# Antibody mutations against 5-carboxymethyl-2-hydroxymuconate isomerase

The target was 5-carboxymethyl-2-hydroxymuconate isomerase from Paraglaciecola.

Target sequence: MPHCIIEYSKTLENKLSIKELVSLVHGSVFASELFDESSIKTRAIEFTHYQTGLSDSPFIHITLKILQGRDHQQKKDLTKLVSDKVSEFLQPPVSLTIEVVDIEKVSYKKRVIE

Starting antibody Fv, numbered sequentially along each chain: VH: QVQLVQSGAEVKKPGASVKVSCKASGYNFKYYDLNWVRQAPGQGLEWMGWIYAFLGKTNYAQKVQGRVTMTADTSTSTAYMDLRSLRSDDTAVYYCARSRVFIDSVYIRGLNVWGQGTTVTVSS VL: DIVMTQTPLSLSVTPGQPASISCKSSQSLVDSDGDTYLYWYLQKPGQPPQLLIYEVSKRASGVPDRFSGSGSGTDFTLKISRVEAEDVGIYYCMQNLQLPYTFGQGTKVEIK

Predicted complex (target, then binder):
Amino acid sequence: MPHCIIEYSKTLENKLSIKELVSLVHGSVFASELFDESSIKTRAIEFTHYQTGLSDSPFIHITLKILQGRDHQQKKDLTKLVSDKVSEFLQPPVSLTIEVVDIEKVSYKKRVIE
Amino acid sequence: QVQLVQSGAEVKKPGASVKVSCKASGYNFKYYDLNWVRQAPGQGLEWMGWIYAFLGKTNYAQKVQGRVTMTADTSTSTAYMDLRSLRSDDTAVYYCARSRVFIDSVYIRGLNVWGQGTTVTVSS
Amino acid sequence: DIVMTQTPLSLSVTPGQPASISCKSSQSLVDSDGDTYLYWYLQKPGQPPQLLIYEVSKRASGVPDRFSGSGSGTDFTLKISRVEAEDVGIYYCMQNLQLPYTFGQGTKVEIK
Repeated sequence: MPHCIIEYSKTLENKLSIKELVSLVHGSVFASELFDESSIKTRAIEFTHYQTGLSDSPFIHITLKILQGRDHQQKKDLTKLVSDKVSEFLQPPVSLTIEVVDIEKVSYKKRVIE
Repeated sequence: QVQLVQSGAEVKKPGASVKVSCKASGYNFKYYDLNWVRQAPGQGLEWMGWIYAFLGKTNYAQKVQGRVTMTADTSTSTAYMDLRSLRSDDTAVYYCARSRVFIDSVYIRGLNVWGQGTTVTVSS
Repeated sequence: DIVMTQTPLSLSVTPGQPASISCKSSQSLVDSDGDTYLYWYLQKPGQPPQLLIYEVSKRASGVPDRFSGSGSGTDFTLKISRVEAEDVGIYYCMQNLQLPYTFGQGTKVEIK
């Protein structure tokens, strides 16, 4: 159910392992105790063309798409946890932003093909 | 129920090393931080560092940097703190503690579950 | 490093009377999200520390409501409205805004 999407500046590949970043975000979302680990899907995509405010500082933006029904405090705490764990992994400068986006329950379908 | 159970007391001579273990149960060990905090006799609490078991990533307090190694074995849910080149002022109770967790749907950034402590005595 | 300073370092209290402990930080403990990362711990005799108060004023699960925290920025207070025998021990404030995590020196509370 949770789709965790990491958008990042390609230049960060010179400073950190993106595979480890994906694993860190995945594990952090699991550690929120809101989701079964098997339901969490985490991935990253690089951006070669970007602008960040008044500078060319690299960015990481994390979108946590979760089924609707969590309250505002649960969403805030989820972003706090992910931010805390990810930021300890990063070397400045980097712009880290995280948001939760509700998935509309009636238009979401999951099927596991075994 | 969440538990952290530590290894027994140790007596060491200056210059030796000590390795304290902390076995976790009741949660998925690999996705949480485990901290080490020590308390010298009659003194306050001093944070030594942490390990994120899943990636083996560590952060050490500057005061112990270069003398400490923190490791984790996810197959046994056990963390280890190895302190080398022991001095008499390393005599302390060493605690492991879990942090950055949800308890009753509330995010607790701080240390919330502690081991029972391990007394390490460094004497000639 | 953020220095945490507690006063008093020792407090002797008549049972049933209030107690108050001050904690000051060398810099603001307010994070960019507006929350304040000041925690209080109690270490009872012979036990590891246990969490009492998180984020200035929020009681941890199972903590009696005679414990209350207050403060902002750099100045914080823990109050016990009516001290009981089970409240004996050493109280620590702690910041977990940034590494290294740091504790106050501790305040020993005892019954006279």

All structures and binding effects described here were predicted by computation, not measured.

## Heavy-chain Phe50 and Asn107, light-chain Ile99

The first variant had phenylalanine in place of heavy-chain Trp50, asparagine in place of heavy-chain Tyr107 and isoleucine in place of light-chain Leu99. Trp50 had rested against target Glu88, which Leu99 grazed. Tyr107 had lain along target Asp77, Lys80, Leu81 and Asp84, hydrogen-bonding to both aspartates.

Predicted affinity fell sharply, and no reliable binding arrangement emerged. Asparagine was probably too small to cover that helix.

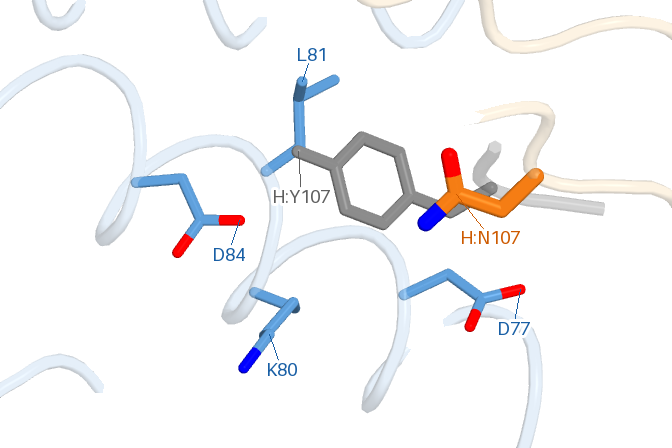
Asparagine in place of heavy-chain Tyr107 near target Asp77, Lys80, Leu81 and Asp84, with the old side chain gray, the new orange and the target blue. The close-ups each come from a single predicted structure, whose polar contacts are dashed; a bond that most other predictions lack is treated as absent in the text.

## Heavy-chain Trp32 and Tyr55

Tryptophan in place of heavy-chain Tyr32 came with tyrosine in place of heavy-chain Leu55. Tyr32 had touched target Ala31 and hydrogen-bonded to Glu33, while Leu55 met target Glu20.

Computed binding went far down, leaving the antibody's placement uncertain. Either larger side chain may have crowded the interface.

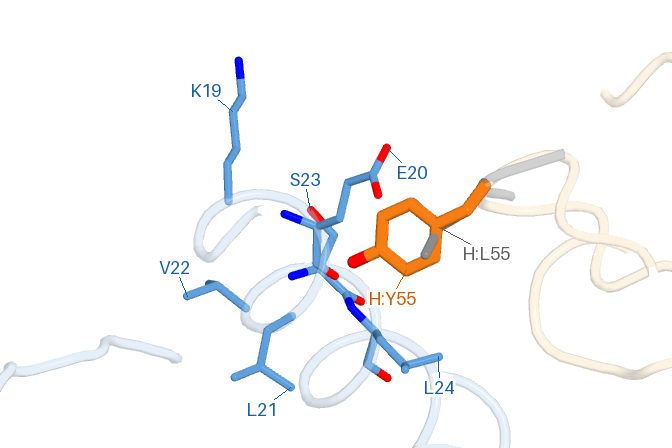
Tyrosine in place of heavy-chain Leu55, overlaid on the earlier pose near target Glu20 and Leu24.

## Heavy-chain Leu30, Gln31 and Val52

The heavy chain received leucine in place of Lys30, glutamine in place of Tyr31 and valine in place of Tyr52. Lys30 had no lasting contact. Tyr31 had touched target Gly27, Phe30 and Glu37, and Tyr52 target Leu24.

Predicted affinity barely moved, so the starting design remained the running best. Gln31 met target Ala31, and Val52 lost contact. New hydrogen bonds from heavy-chain Lys57 and Arg100 perhaps offset the lost packing.

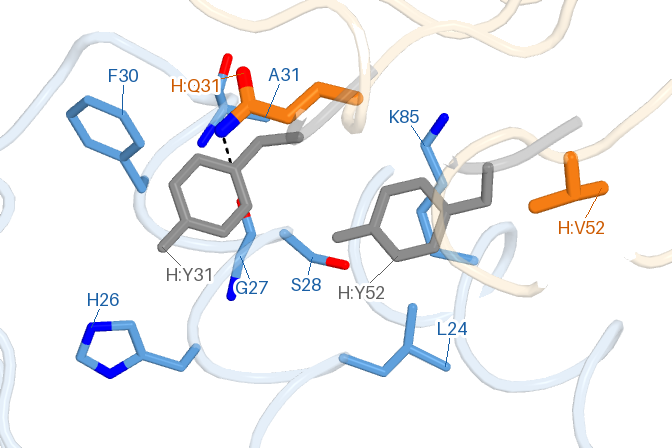
Glutamine and valine in place of heavy-chain Tyr31 and Tyr52, near target Leu24, Phe30 and Ala31.

## Heavy-chain Lys100 and Asp107

This variant carried lysine in place of heavy-chain Arg100 and aspartate in place of heavy-chain Tyr107. Arg100 had hydrogen-bonded to the backbone of target Asp84, beside Tyr107's helix contacts.

The pair was computed to be highly unfavorable, with no dependable pose. Aspartate would likely be repelled by target Asp77 and Asp84.

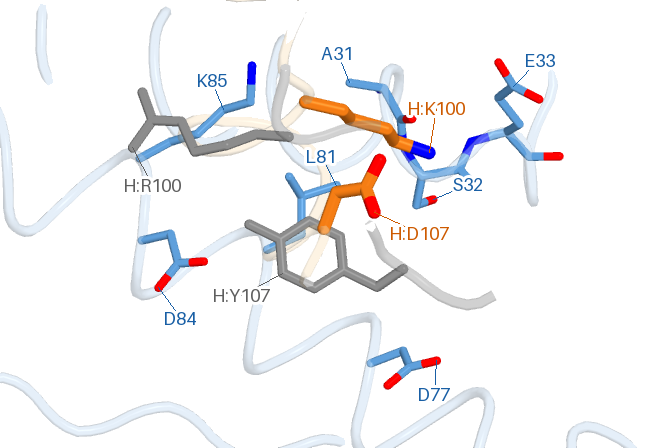
Lysine and aspartate in place of heavy-chain Arg100 and Tyr107, overlaid on the earlier pose near target Asp77 and Asp84.

## Heavy-chain Thr28 and Met102, light-chain Tyr60

Threonine in place of heavy-chain Asn28 joined methionine in place of heavy-chain Phe102 and tyrosine in place of light-chain Ala60. Asn28 had touched target Phe30, Phe102 had met target Ser32, Asp77 and Leu81, and Ala60 had no stable partner.

Computed binding went up, making this the running best. All three positions kept their contact patterns, but heavy-chain Ser105 gained a hydrogen bond to target Gln74. Flexible methionine may have let that loop settle closer.

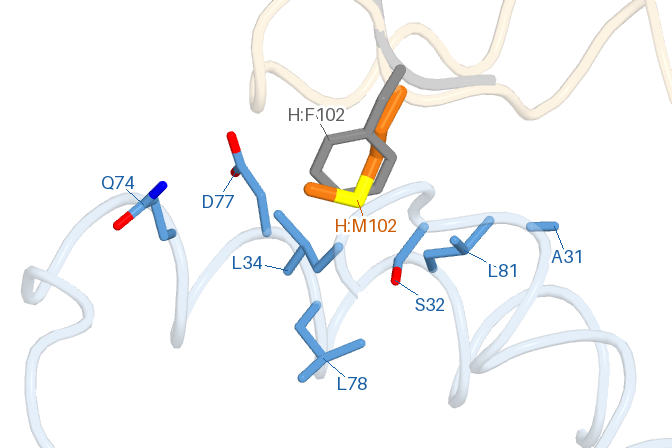
Methionine in place of heavy-chain Phe102, near target Ser32, Asp77 and Leu81.

## Heavy-chain Leu52 and Phe107

The heavy chain took leucine in place of Tyr52, which touched target Leu24, and phenylalanine in place of Tyr107, which hydrogen-bonded to target Asp84.

Predicted affinity held about level, and the running best stood. Leu52 only brushed Leu24. Phe107 lost the Asp84 bond but kept its packing, while heavy-chain Arg100 formed a salt bridge to Asp84. The ring seemed to matter more than the hydroxyl.

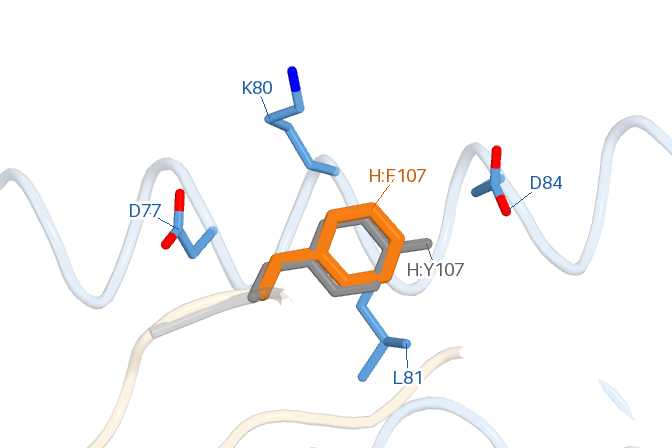
Phenylalanine in place of heavy-chain Tyr107, near target Leu81 and Asp84.

## Heavy-chain Asn33, Ile55 and Phe107

Phenylalanine in place of heavy-chain Tyr107 returned, with asparagine in place of Asp33 and isoleucine in place of Leu55 on that chain. Asp33 had formed a salt bridge with target Lys85, and Leu55 had touched target Glu20 and Leu24.

Computed binding went down. Asn33 hydrogen-bonded to target Lys85 and Glu88, and Ile55 traded Glu20 for Phe89. Phe107 now reached only target Asp77 and Leu81, and heavy-chain Arg100 lost its contacts, suggesting a looser hold on that helix.

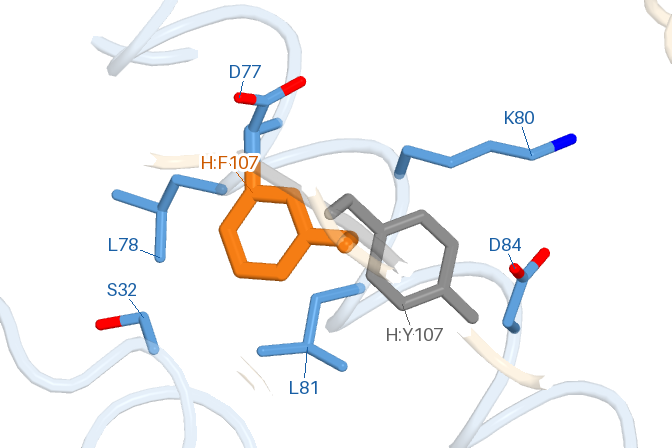
Phenylalanine in place of heavy-chain Tyr107, near target Asp77, Lys80 and Leu81.

## Heavy-chain Val33, light-chain Asn99

Valine in place of heavy-chain Asp33, the partner of target Lys85, accompanied asparagine in place of light-chain Leu99, which skimmed target Glu88.

Predicted affinity fell steeply, and the complex could not be modelled confidently. Valine may have left Lys85 without a polar partner.

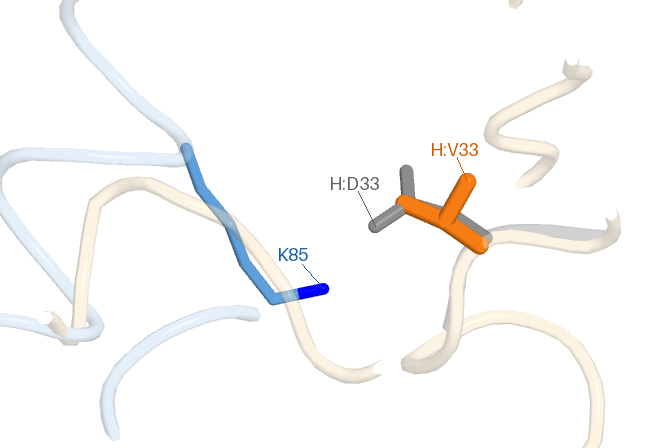
Valine in place of heavy-chain Asp33, overlaid on the earlier pose near target Lys85.

## Heavy-chain Gly102 and Gly105

The heavy chain received glycine in place of both Met102 and Ser105. Met102 had rested on target Ser32, Asp77 and Leu81, and Ser105 had hydrogen-bonded to target Gln74.

The pair was computed to be favorable and became the running best. Gly102 made a backbone-to-backbone hydrogen bond with target Ala31, Gly105 touched only lightly, and light-chain Asp31 and Asp33 gained salt bridges to target Lys80. Shedding side chains plausibly allowed a closer approach.

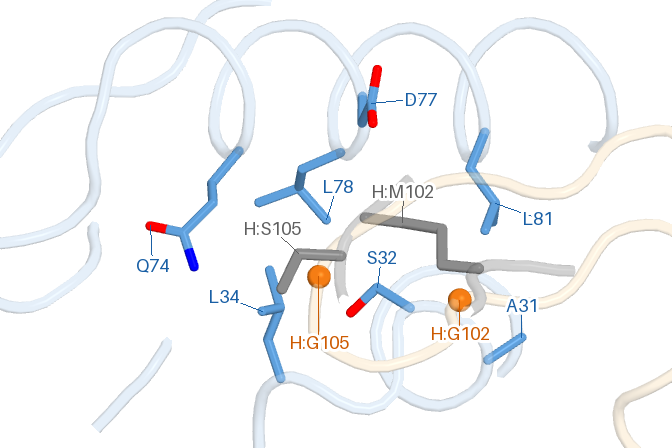
Glycine in place of heavy-chain Met102 and Ser105, near target Ala31, Ser32 and Gln74.

## Heavy-chain Leu98 and Met107

Leucine in place of heavy-chain Arg98, which grazed target Glu33, came with methionine in place of heavy-chain Tyr107, still lying along the target helix.

Predicted affinity fell. The antibody shifted, Leu98 made no lasting contact, and Met107 kept only packing against target Asp77 and Leu81. Methionine apparently could not match the flat ring's coverage.

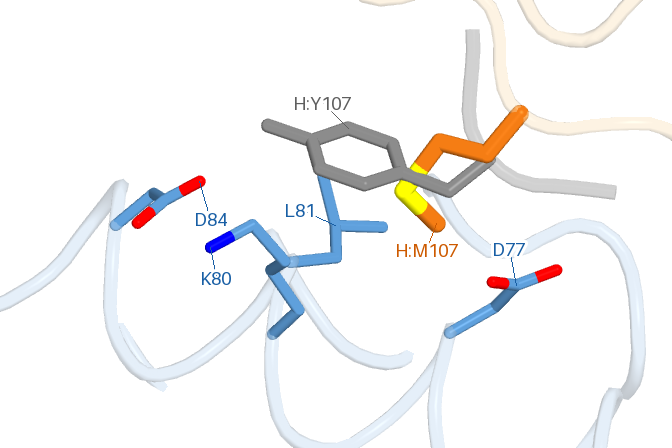
Methionine in place of heavy-chain Tyr107, near target Asp77 and Leu81.

## Heavy-chain His32, Asn33 and Asp54

This variant had histidine in place of Tyr32, asparagine in place of Asp33 and aspartate in place of Phe54, all heavy-chain. Tyr32 had contacted target Ala31 and Glu33, Asp33 target Lys85, and Phe54 target Ser23.

Computed binding went up, giving a new running best. His32 kept Ala31, while heavy-chain Arg100 took over Glu33 with a salt bridge. Asn33 hydrogen-bonded to target Lys85 and Glu88, and Asp54 to Ser23. Better polar pairing probably helped, although Asn33 had also appeared in an unfavorable combination.

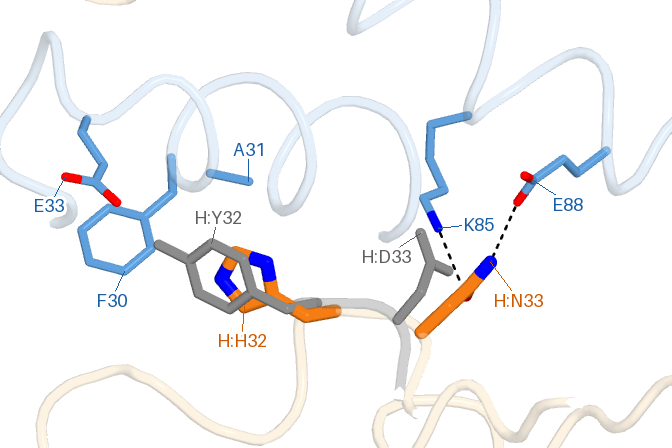
Histidine and asparagine in place of heavy-chain Tyr32 and Asp33, near target Ala31, Lys85 and Glu88.

## Heavy-chain Tyr100, light-chain Gln35 and Lys37

Tyrosine in place of heavy-chain Arg100 joined glutamine in place of Asp35 and lysine in place of Tyr37 on the light chain. Arg100 had paired with target Glu33, and the other two with target Lys80.

The combination was computed to be strongly unfavorable. Tyr100 turned to target Lys85 and Glu88. Gln35 hydrogen-bonded to Lys80, while Lys37 reached target Asp84 but put positive charge beside Lys80. That repulsion and the lost salt bridges likely outweighed the new contacts.

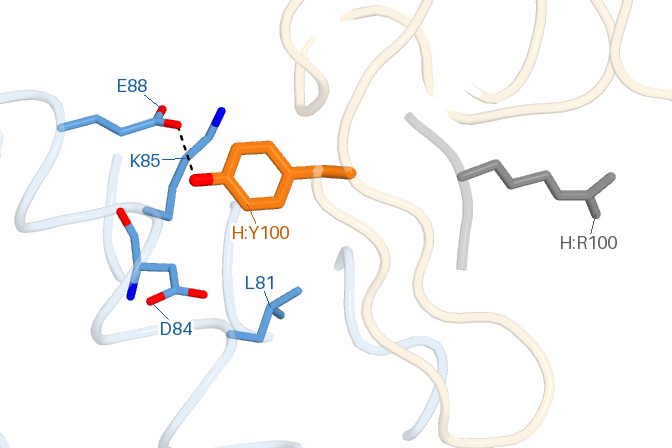
Tyrosine in place of heavy-chain Arg100 near target Lys85 and Glu88, with the old binder overlaid on the new pose.

## Heavy-chain Asp52 and Gln109, light-chain Glu31

The mutations were aspartate in place of heavy-chain Tyr52, glutamine in place of heavy-chain Arg109 and glutamate in place of light-chain Asp31. Tyr52 had touched target Leu24, Lys85 and Phe89. Arg109 and Asp31 had salt bridges to target Asp84 and Lys80, respectively.

Predicted affinity fell a long way, with no trustworthy pose. Charge against a largely hydrophobic patch and an unpaired Asp84 were both plausible causes.

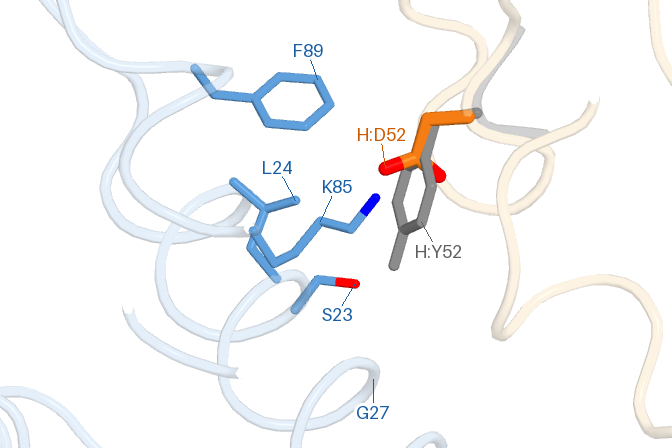
Aspartate in place of heavy-chain Tyr52, overlaid on the earlier pose near target Leu24 and Phe89.

## Heavy-chain Ser105, light-chain Asn31 and Glu35

Serine in place of heavy-chain Gly105 came with asparagine in place of Asp31 and glutamate in place of Asp35 on the light chain. Gly105 had brushed target Ser32, Leu34 and Asp77, and both aspartates had paired with target Lys80.

Computed binding went down heavily. Ser105 only grazed Asp77, Asn31 lost contact, and Glu35 switched to target Lys76. Losing both Lys80 salt bridges seemed the likeliest cause.

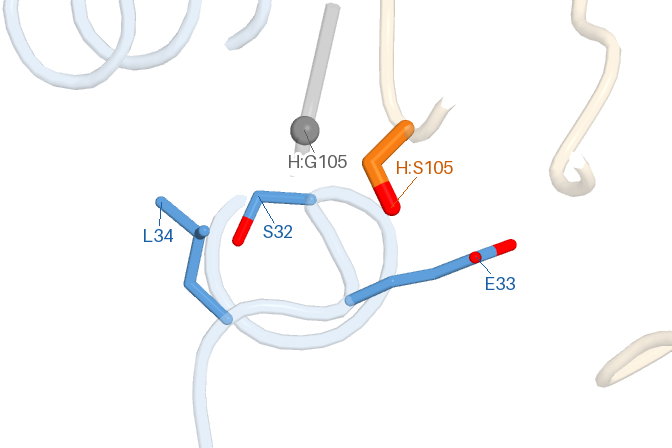
Serine in place of heavy-chain Gly105, near target Ser32, Glu33 and Leu34.

## What the target wanted

The best design carried heavy-chain Thr28, His32, Asn33, Asp54, Gly102 and Gly105, plus light-chain Tyr60. Its predicted affinity rose far above the starting design's, with a confidently modelled interface.

Final sequence: VH: QVQLVQSGAEVKKPGASVKVSCKASGYTFKYHNLNWVRQAPGQGLEWMGWIYADLGKTNYAQKVQGRVTMTADTSTSTAYMDLRSLRSDDTAVYYCARSRVGIDGVYIRGLNVWGQGTTVTVSS VL: DIVMTQTPLSLSVTPGQPASISCKSSQSLVDSDGDTYLYWYLQKPGQPPQLLIYEVSKRYSGVPDRFSGSGSGTDFTLKISRVEAEDVGIYYCMQNLQLPYTFGQGTKVEIK

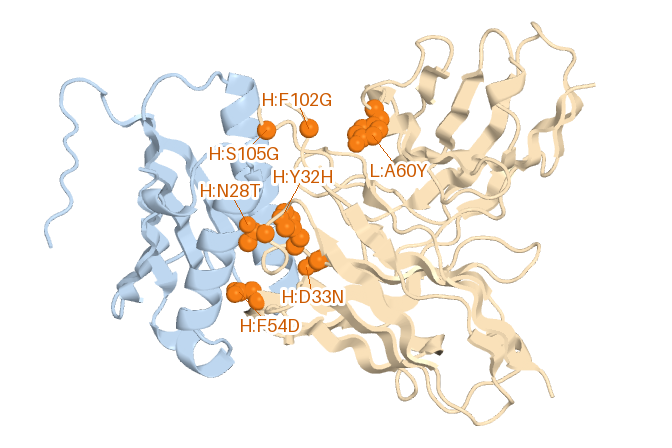
The final complex, with the target pale blue, the antibody pale orange and changed side chains as orange spheres.

Because mutations came in groups, each position's role remained an inference. The predictions favored an aromatic ring at heavy-chain 107 along target Asp77 to Asp84, and light-chain Asp31, Asp33, Asp35 and Tyr37 around target Lys80. On the heavy chain, they favored arginines at 100 and 109 for target Glu33 and Asp84, a polar residue at 33 for target Lys85, and glycines at 102 and 105. Heavy-chain Trp50, Tyr52 and Leu55 supplied packing around target Leu24 and Phe89.

The predictions argued against non-aromatic residues at heavy-chain 107, added bulk at 32 and 55 together, valine at 33 and aspartate at 52, and against disturbing the light-chain aspartates around target Lys80.